# Fitting a nanobody to a strand edge and a helix

Thiamin biosynthesis protein S from Nemaliophycidae poses a mixed chemical problem. At the site considered here, a strand offers backbone hydrogen bonds, oily and aromatic side chains lie between it and a helix, and acidic residues border both. A binder has to cover the nonpolar surface while leaving the polar groups with partners or with water. All structures and binding effects described here are computed, not measured.

Target sequence: MQKQDFNIRINGEPFHCAQPITVYDLLVYLDIDIKANIVEYNHDILDVNKLRTTFVQEHDRIEIITLVGGG

Starting nanobody: QVQLVESGGGLVQPGGSLRLSCAASGRGVNEYAMNWVRQPPGKGLEWVSGITSNSILLTYADSVEGRFTIIRDNDKKMVYLQMTSLKTEDTAVYYCAKGGKGLTRGNLDYEGQGTQVTVSS

The two are predicted to dock like this:
């Protein structure tokens, strides 16, 4: 029985995650608009079509980059 | 429309423990992220901890990491802050705060009177 959260970093900040979730789920729980943001998952850009199939793991580093004003 | 009532504060010695409670009411209260913030004497508000509506994501300020635990019970519409290893610098008025649907540290709504925690030898 799992009794302790695993830890990830999102935009440099530590978060505790109580169960396995996808990157898509993570964005939903953070209320992040997928159309307006790019996800860098462990130093690689994660394609939109892989959000729902990529599971967040212990020590993952996730950068959420907002697309603002051209670019 | 969301009402928040804090309780559980008190006077404790350093190293002691307290559990703060936040009774929430109002339409859709279980759909929002919830937070604890505090105001030390003579200082501004300081964010302490946050939890998503489904308790899957949790986060803590560096100063309380490992000592405080945020807990949510949507069936009872309660949010708790279990505090251990209390230090004098934890002395503050603690407020329960409603966030948006996502877990953020800004734009928090708090309307309660707060609950005083005093850590003194």
């Amino acid at each position: 029985m799992q009794k302790q959260d695993f830890n990830i970093r999102i935009n440099g900040e530590p978060f505790h995650c109580a169960q396995p979730i996808t990157v898509y789920d993570l964005l939903v729980y953070l209320d992040i608009d997928i159309k307006a943001n790019i996800v860098e998952y462990n130093h690689d850009i994660l394609d939109v079509n892989k959000l729902r199939t990529t599971f967040v793991q212990e020590h993952d580093r996730i950068e959420i980059i907002t697309l603002v004003g051209g670019g | 429309q969301v009402q928040l009532v804090e309780s559980g504060g008190g006077l404790v010695q350093p190293g002691g423990s307290l559990r703060l409670s936040c009774a929430a009411s109002g339409r859709g209260v279980n759909e929002y992220a919830m937070n604890w913030v505090r105001q030390p004497p003579g200082k501004g508000l300081e964010w302490v901890s946050g939890i998503t509506s489904n308790s899957i994501l949790l986060t803590y300020a560096d100063s309380v990491e490992g000592r405080f635990t945020i807990i949510r019970d949507n069936d009872k519409k309660m949010v708790y802050l279990q505090m251990t290893s209390l230090k004098t610098e934890d002395t503050a008025v603690y407020y329960c705060a409603k966030g948006g649907k996502g877990l953020t540290r800004g734009n928090l709504d708090y309307e309660g009177q707060g609950t005083q925690v005093t850590v003194s030898s």

Numbering is sequential along each chain, with no antibody scheme. Every residue named with a number up to 31 is the target's, and every one from 52 onward is the binder's.

Initially, binder residues 56 to 60 run along the target's strand (E13 to C17) and the loop after it, with I56 and L57 reaching the helix around Y29. The binder's E65 hydrogen-bonds to H16, while L103 and R105, in its third binding loop (CDR3), meet F15 and E13. Each design is made from the best one so far, called the parent.

## The strand edge and its neighbors

The first design changes T to I at position 59, G to E at 102 and R to L at 105. In the parent, T59 hydrogen-bonds to the backbone of P14 and rests on F15, G102 grazes Y29, L30 and D31, and R105 forms a salt bridge with E13. This variant is predicted to bind far worse, and no reliable binding position emerges. Adding an acid near D31 while removing the salt bridge plausibly spoils the charge match.

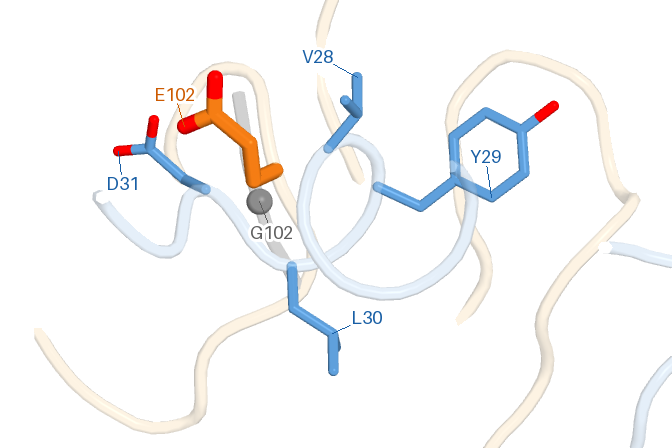
G to E at position 102, with the old residue gray, the new side chain orange and target residues V28 to D31 blue. Here and below, any dashes link polar atoms that lie close in one sampled model; some don't hold up in repeat predictions, and the text doesn't count them.

Next come I to T at position 56, L to I at 58 and T to M at 59. I56 and L58 make backbone hydrogen bonds to A18 and H16, I56 also lies against Q19, I21 and Y29, and T59 meets P14 and F15. Of the two, the parent is by far the better predicted binder. The variant cannot be placed with confidence, perhaps partly because threonine offers less nonpolar surface at 56.

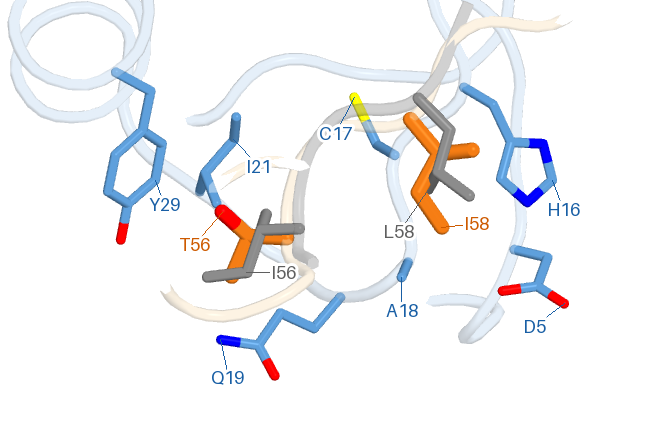
I to T at position 56 and L to I at 58, near target H16, A18, I21 and Y29.

The change of T to E at position 52 replaces a residue that only brushes Y29. There is reason to expect binding that is neither stronger nor weaker, so the parent stays. E52 rests on Y29 and L57 gains F15, but I56 loses I21 and L57 loses C17. These shifts may simply cancel.

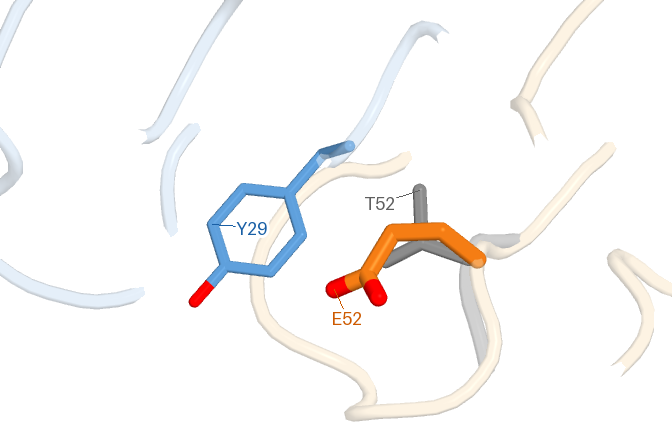
T to E at position 52, beside target Y29.

Another design combines N to I at position 54, L to Y at 57 and T to I at 59. N54 skims Y29, L57 nestles among C17, L26, Y29 and L30, and T59 lies on F15. The computed outcome is a large loss, with no dependable pose. Tyrosine may be too bulky for leucine's niche, though the other changes could contribute.

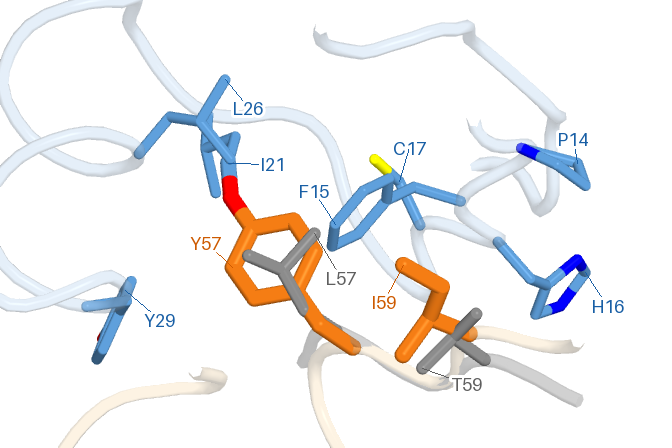
L to Y at position 57 and T to I at 59, near target F15, C17, L26 and Y29.

Changing L to E at position 57 and L to I at 58 alters both the occupant of that niche and its neighbor, which pairs with H16. The variant binds far worse in the prediction and finds no settled position. Burying a carboxylate among oily side chains is costly, which makes E57 the likelier cause.

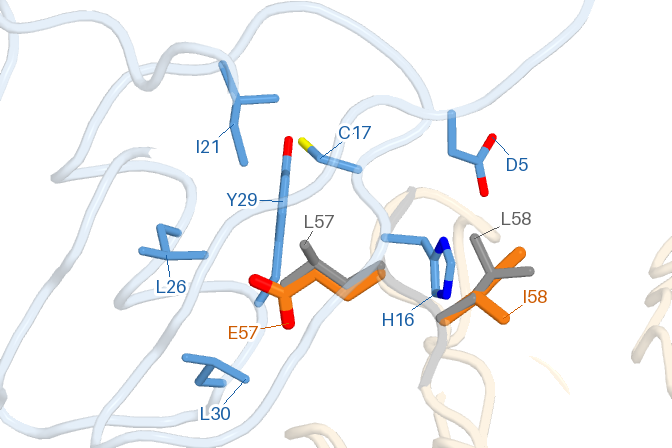
L to E at position 57 and L to I at 58, laid onto the parent's pose near target H16, L26 and L30.

Now I becomes L at position 56 and G becomes D at 102. The isoleucine touches Q19, I21 and Y29, and the glycine lies near D31. Between parent and variant, the prediction strongly prefers the parent. The variant's placement is uncertain, and either repulsion from D31 or the altered branching at 56 could be responsible.

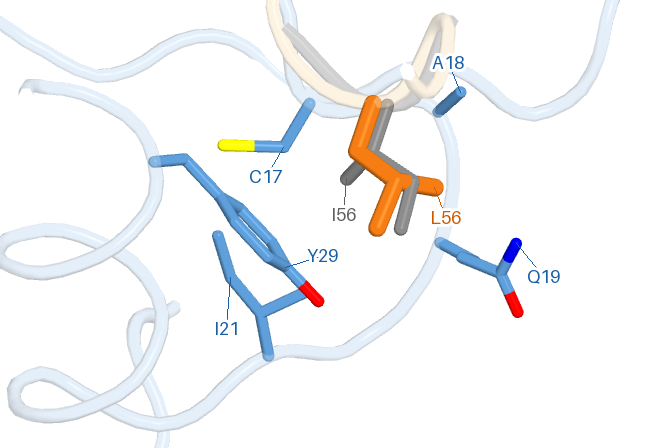
I to L at position 56, near target A18, Q19, I21 and Y29.

On its own, I to F at position 56 puts a ring where isoleucine meets Q19, I21 and Y29. Binding is expected to be weaker. F56 keeps those contacts and the backbone bond to A18, and L57 gains F15, but the binder's D62 comes close to the target's E13. These like charges may account for a loss that the contacts at 56 do not explain.

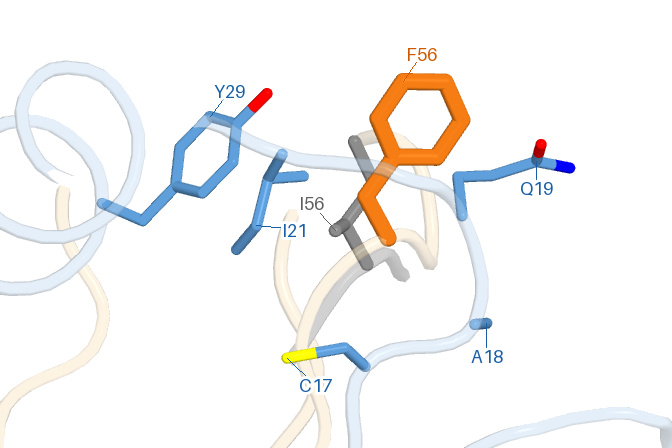
I to F at position 56, near target A18, Q19, I21 and Y29.

The next design changes L to T at position 57, L to S at 58 and T to M at 59, where the old residues touch the helix, H16 and F15 respectively. The modelled result is a large loss of engagement, without a trustworthy pose. Trading both leucines for small polar residues probably strips away useful nonpolar surface.

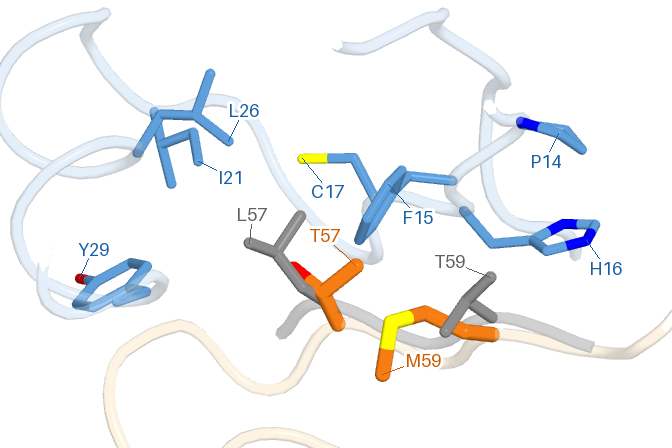
L to T at position 57 and T to M at 59, laid onto the parent's pose near target F15, C17 and L26.

## CDR3 beside F15 and E13

In CDR3, G changes to S at position 102 and L to I at 103. G102 lightly meets the end of the helix, and L103 leans on F15. This variant is predicted to bind worse. S102 now rests on L30 and I103 still reaches F15, so the contacts offer no clear explanation.

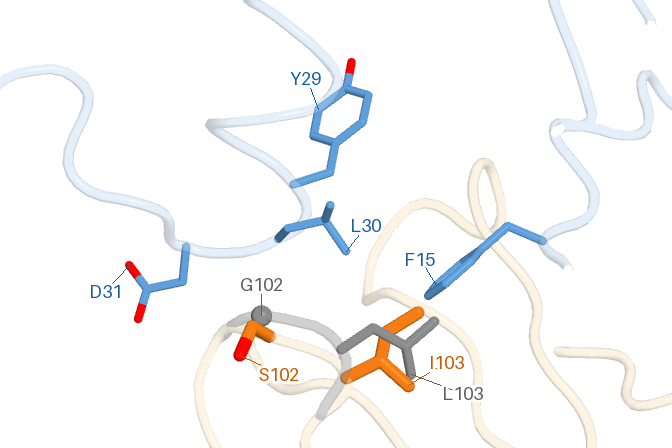
G to S at position 102 and L to I at 103, with target F15, Y29, L30 and D31.

The change of R to N at position 105 replaces the salt-bridge partner of E13. Of the two designs, the better computed binder is the parent. N105 makes no lasting contact with the target. Because this change stands alone, it suggests that arginine's reach and positive charge are useful here.

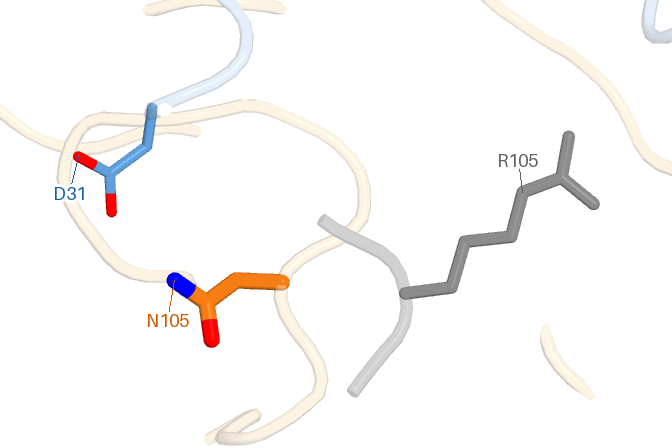
R to N at position 105, with the parent laid onto the new pose and target D31 drawn.

## Between the strand and the helix

One design joins T to V at position 52, L to Y at 57 and L to I at 103. T52 grazes Y29, L57 sits between C17 and the helix, and L103 touches F15. There is reason to expect much weaker binding, and no firm pose emerges. Crowding by Y57 is again plausible, although I103 also appears in an earlier losing design.

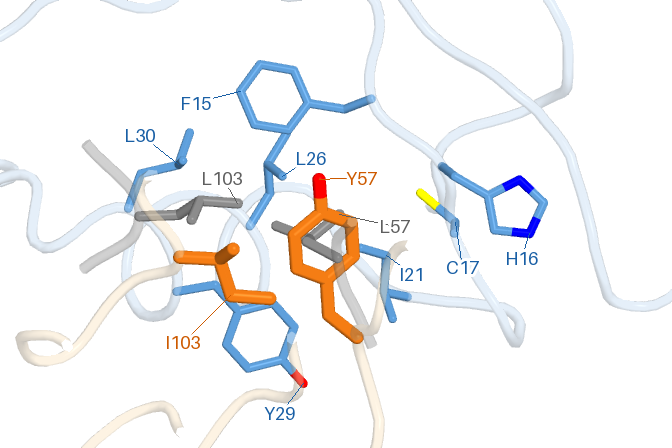
L to Y at position 57 and L to I at 103, near target F15, L26, Y29 and L30.

With I to P at position 56, the change falls on the residue whose backbone pairs with A18. The predicted outcome is a large loss, and the binder cannot be reliably placed. Proline lacks an amide hydrogen and restricts the backbone, so it probably disrupts that pairing.

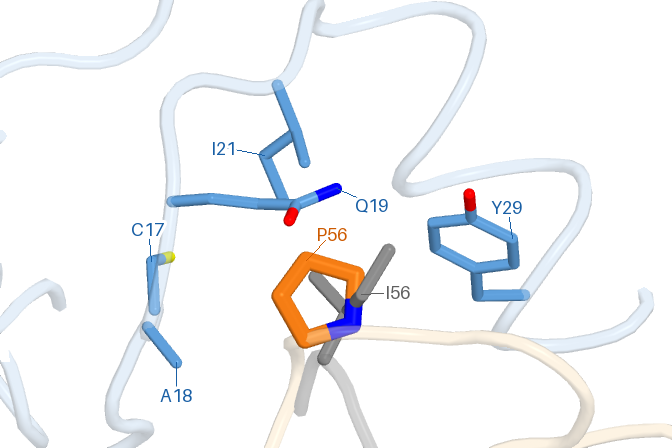
I to P at position 56, near target C17, A18, Q19 and Y29.

Changing only L to S at position 57 replaces the side chain lying against C17, L26, Y29 and L30. The variant is computed to bind far worse, with no convincing pose. Small, polar serine likely leaves the oily niche unfilled, a reading that fits the earlier design carrying threonine here.

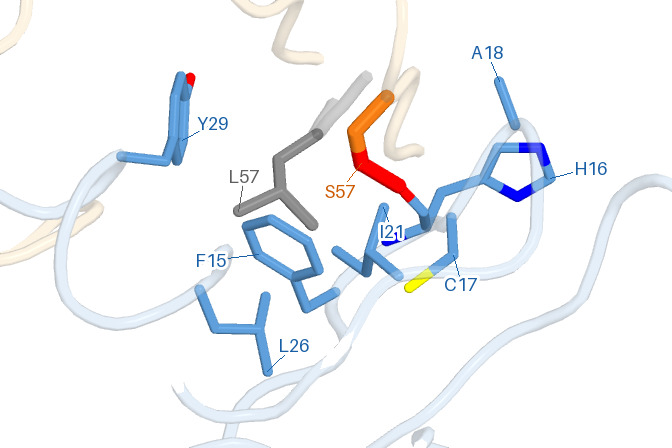
L to S at position 57, near target F15, C17, L26 and Y29.

Next, L changes to W at position 58 and T to F at 59. L58 contacts H16, while T59 bonds to the P14 backbone and touches F15. Of the two, the better predicted binder is the variant, which becomes the parent. W58 keeps the backbone bond to H16 and spreads across D5, H16, C17 and A18. F59 gives up the bond to P14 but stays against F15. Broader aromatic packing seems to outweigh the lost hydrogen bond, though neither change is tested alone.

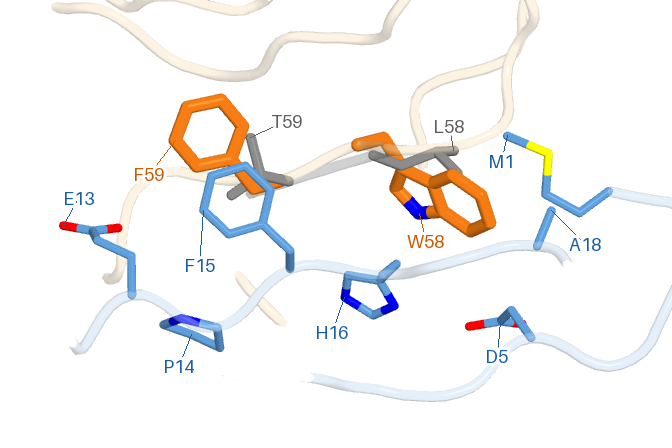
L to W at position 58 and T to F at 59, with target D5, P14, F15, H16 and A18.

## Around Y29 and the end of the helix

In the parent carrying W58 and F59, N54 hydrogen-bonds to Y29. The change is N to D at position 54. There is reason to expect stronger binding, and D54 is carried forward. It keeps the hydrogen bond and also presses against Y29, as T52 now does, while L57 trades Y29 for F15. Aspartate has nearly the shape of asparagine, and its charged oxygens may accept a stronger bond from the tyrosine hydroxyl.

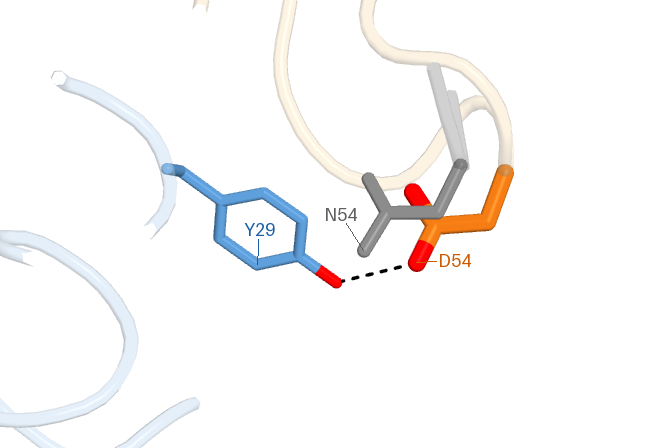
N to D at position 54, beside target Y29.

A further design changes G to T at position 102, T to S at 104 and G to Y at 106. G102 skims Y29 and D31, T104 skims L30, and G106 has no persistent contact. The modelled outcome is an improvement, and all three changes enter the parent. T102 lies against Y29 and D31, L57 regains Y29, and F59 reaches E13. Neither S104 nor Y106 holds a steady contact. Threonine may fill a gap at the end of the helix, but the other two could help by shaping the loop.

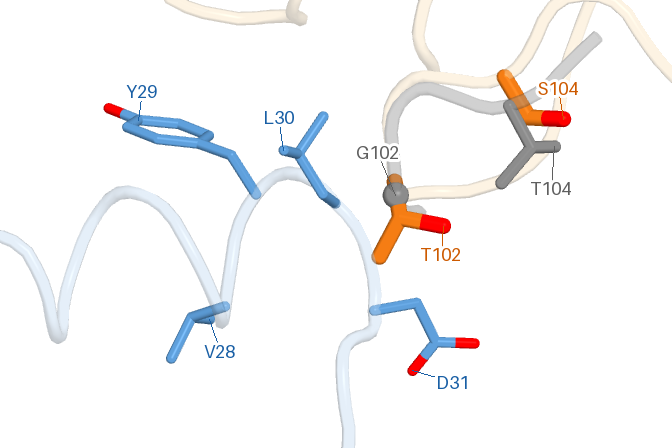
G to T at position 102 and T to S at 104, with target V28 to D31.

Now D changes to L at position 54 and T to V at 102. D54 hydrogen-bonds to Y29, and T102 rests on Y29 and D31. This variant is predicted to bind far worse. V102 keeps threonine's contacts, whereas L54 has no stable partner and L57 slips off Y29. The missing polar bond at 54 is the likelier cause.

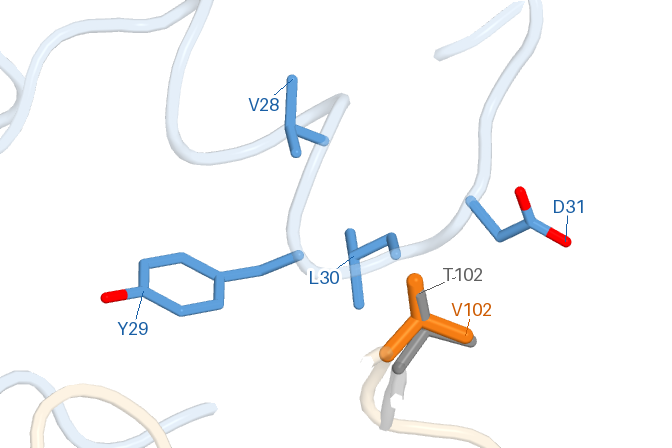
T to V at position 102, with target V28 to D31.

The change of D to I at position 54 alters that same partner of Y29 by itself. Of the two designs, the parent is by far the better computed binder. I54 only brushes Y29, and L57 again loses it. This supports the inference that the tyrosine needs a hydrogen-bond partner at 54, for which nonpolar bulk is no substitute.

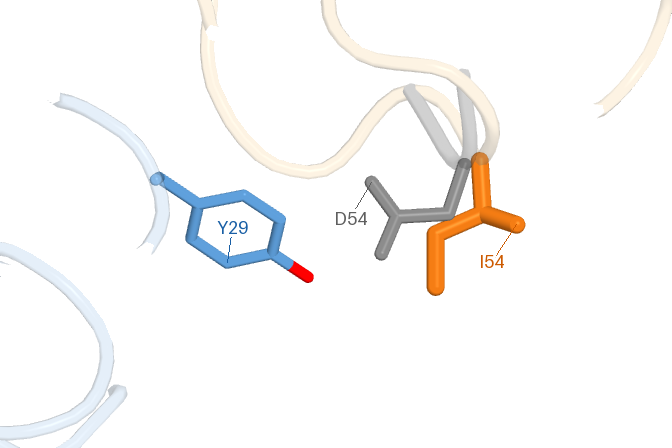
D to I at position 54, beside target Y29.

Another design changes S to T at position 55, L to T at 103 and R to S at 105. S55 grazes A18, L103 rests on F15 and shares a backbone hydrogen bond with Y29, and R105 pairs with E13. Binding is expected to be much weaker, and no reliable pose is found. Losing the salt bridge probably hurts again, perhaps compounded by less nonpolar cover for F15.

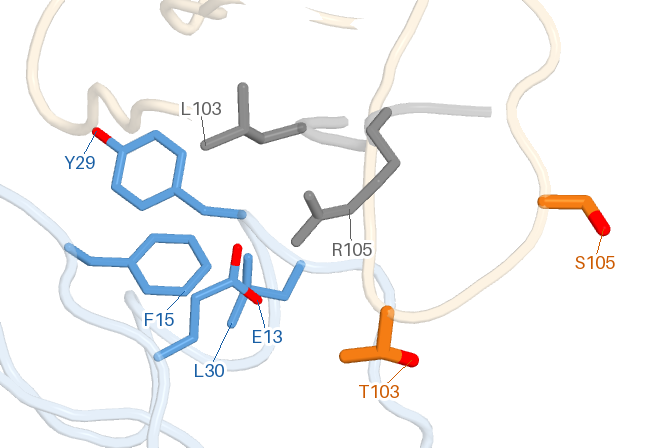
L to T at position 103 and R to S at 105, laid onto the parent's pose with target E13, F15, Y29 and L30.

## The whole interface

The best design carries D54, W58, F59, T102, S104 and Y106 in place of the starting residues. It is predicted to bind far better than the starting nanobody, and its interface is modelled with confidence.

Final nanobody: QVQLVESGGGLVQPGGSLRLSCAASGRGVNEYAMNWVRQPPGKGLEWVSGITSDSILWFYADSVEGRFTIIRDNDKKMVYLQMTSLKTEDTAVYYCAKGGKTLSRYNLDYEGQGTQVTVSS

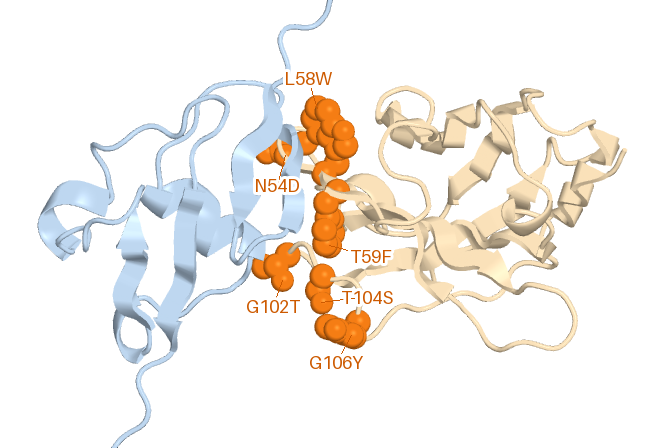
The final complex, with the target pale blue, the binder pale orange and side chains that differ from the start as orange spheres.

The predictions favor a binder that pairs its backbone with the target's A18 and H16 through positions 56 and 58, and fills the space beside the helix with aliphatic side chains. Isoleucine at 56 and leucine at 57 fare best among those tried. Along the strand, aromatic residues at 58 and 59 are favored as a pair, with L103 also covering F15. Y60 and E65 contact H16, but their worth is untested.

Around this nonpolar center, the predictions favor specific polar partners: aspartate at 54 for Y29 and arginine at 105 for E13. Threonine at 102 suits the end of the helix, at least alongside S104 and Y106, and position 52 tolerates glutamate without gain.

Single changes argue against proline or phenylalanine at 56, serine at 57, an oily residue at 54 and removal of the charge at 105. Tyrosine, threonine or glutamate at 57, acids at 102 and replacements for L103 also look unfavorable in the predictions, although that evidence comes only from combined changes.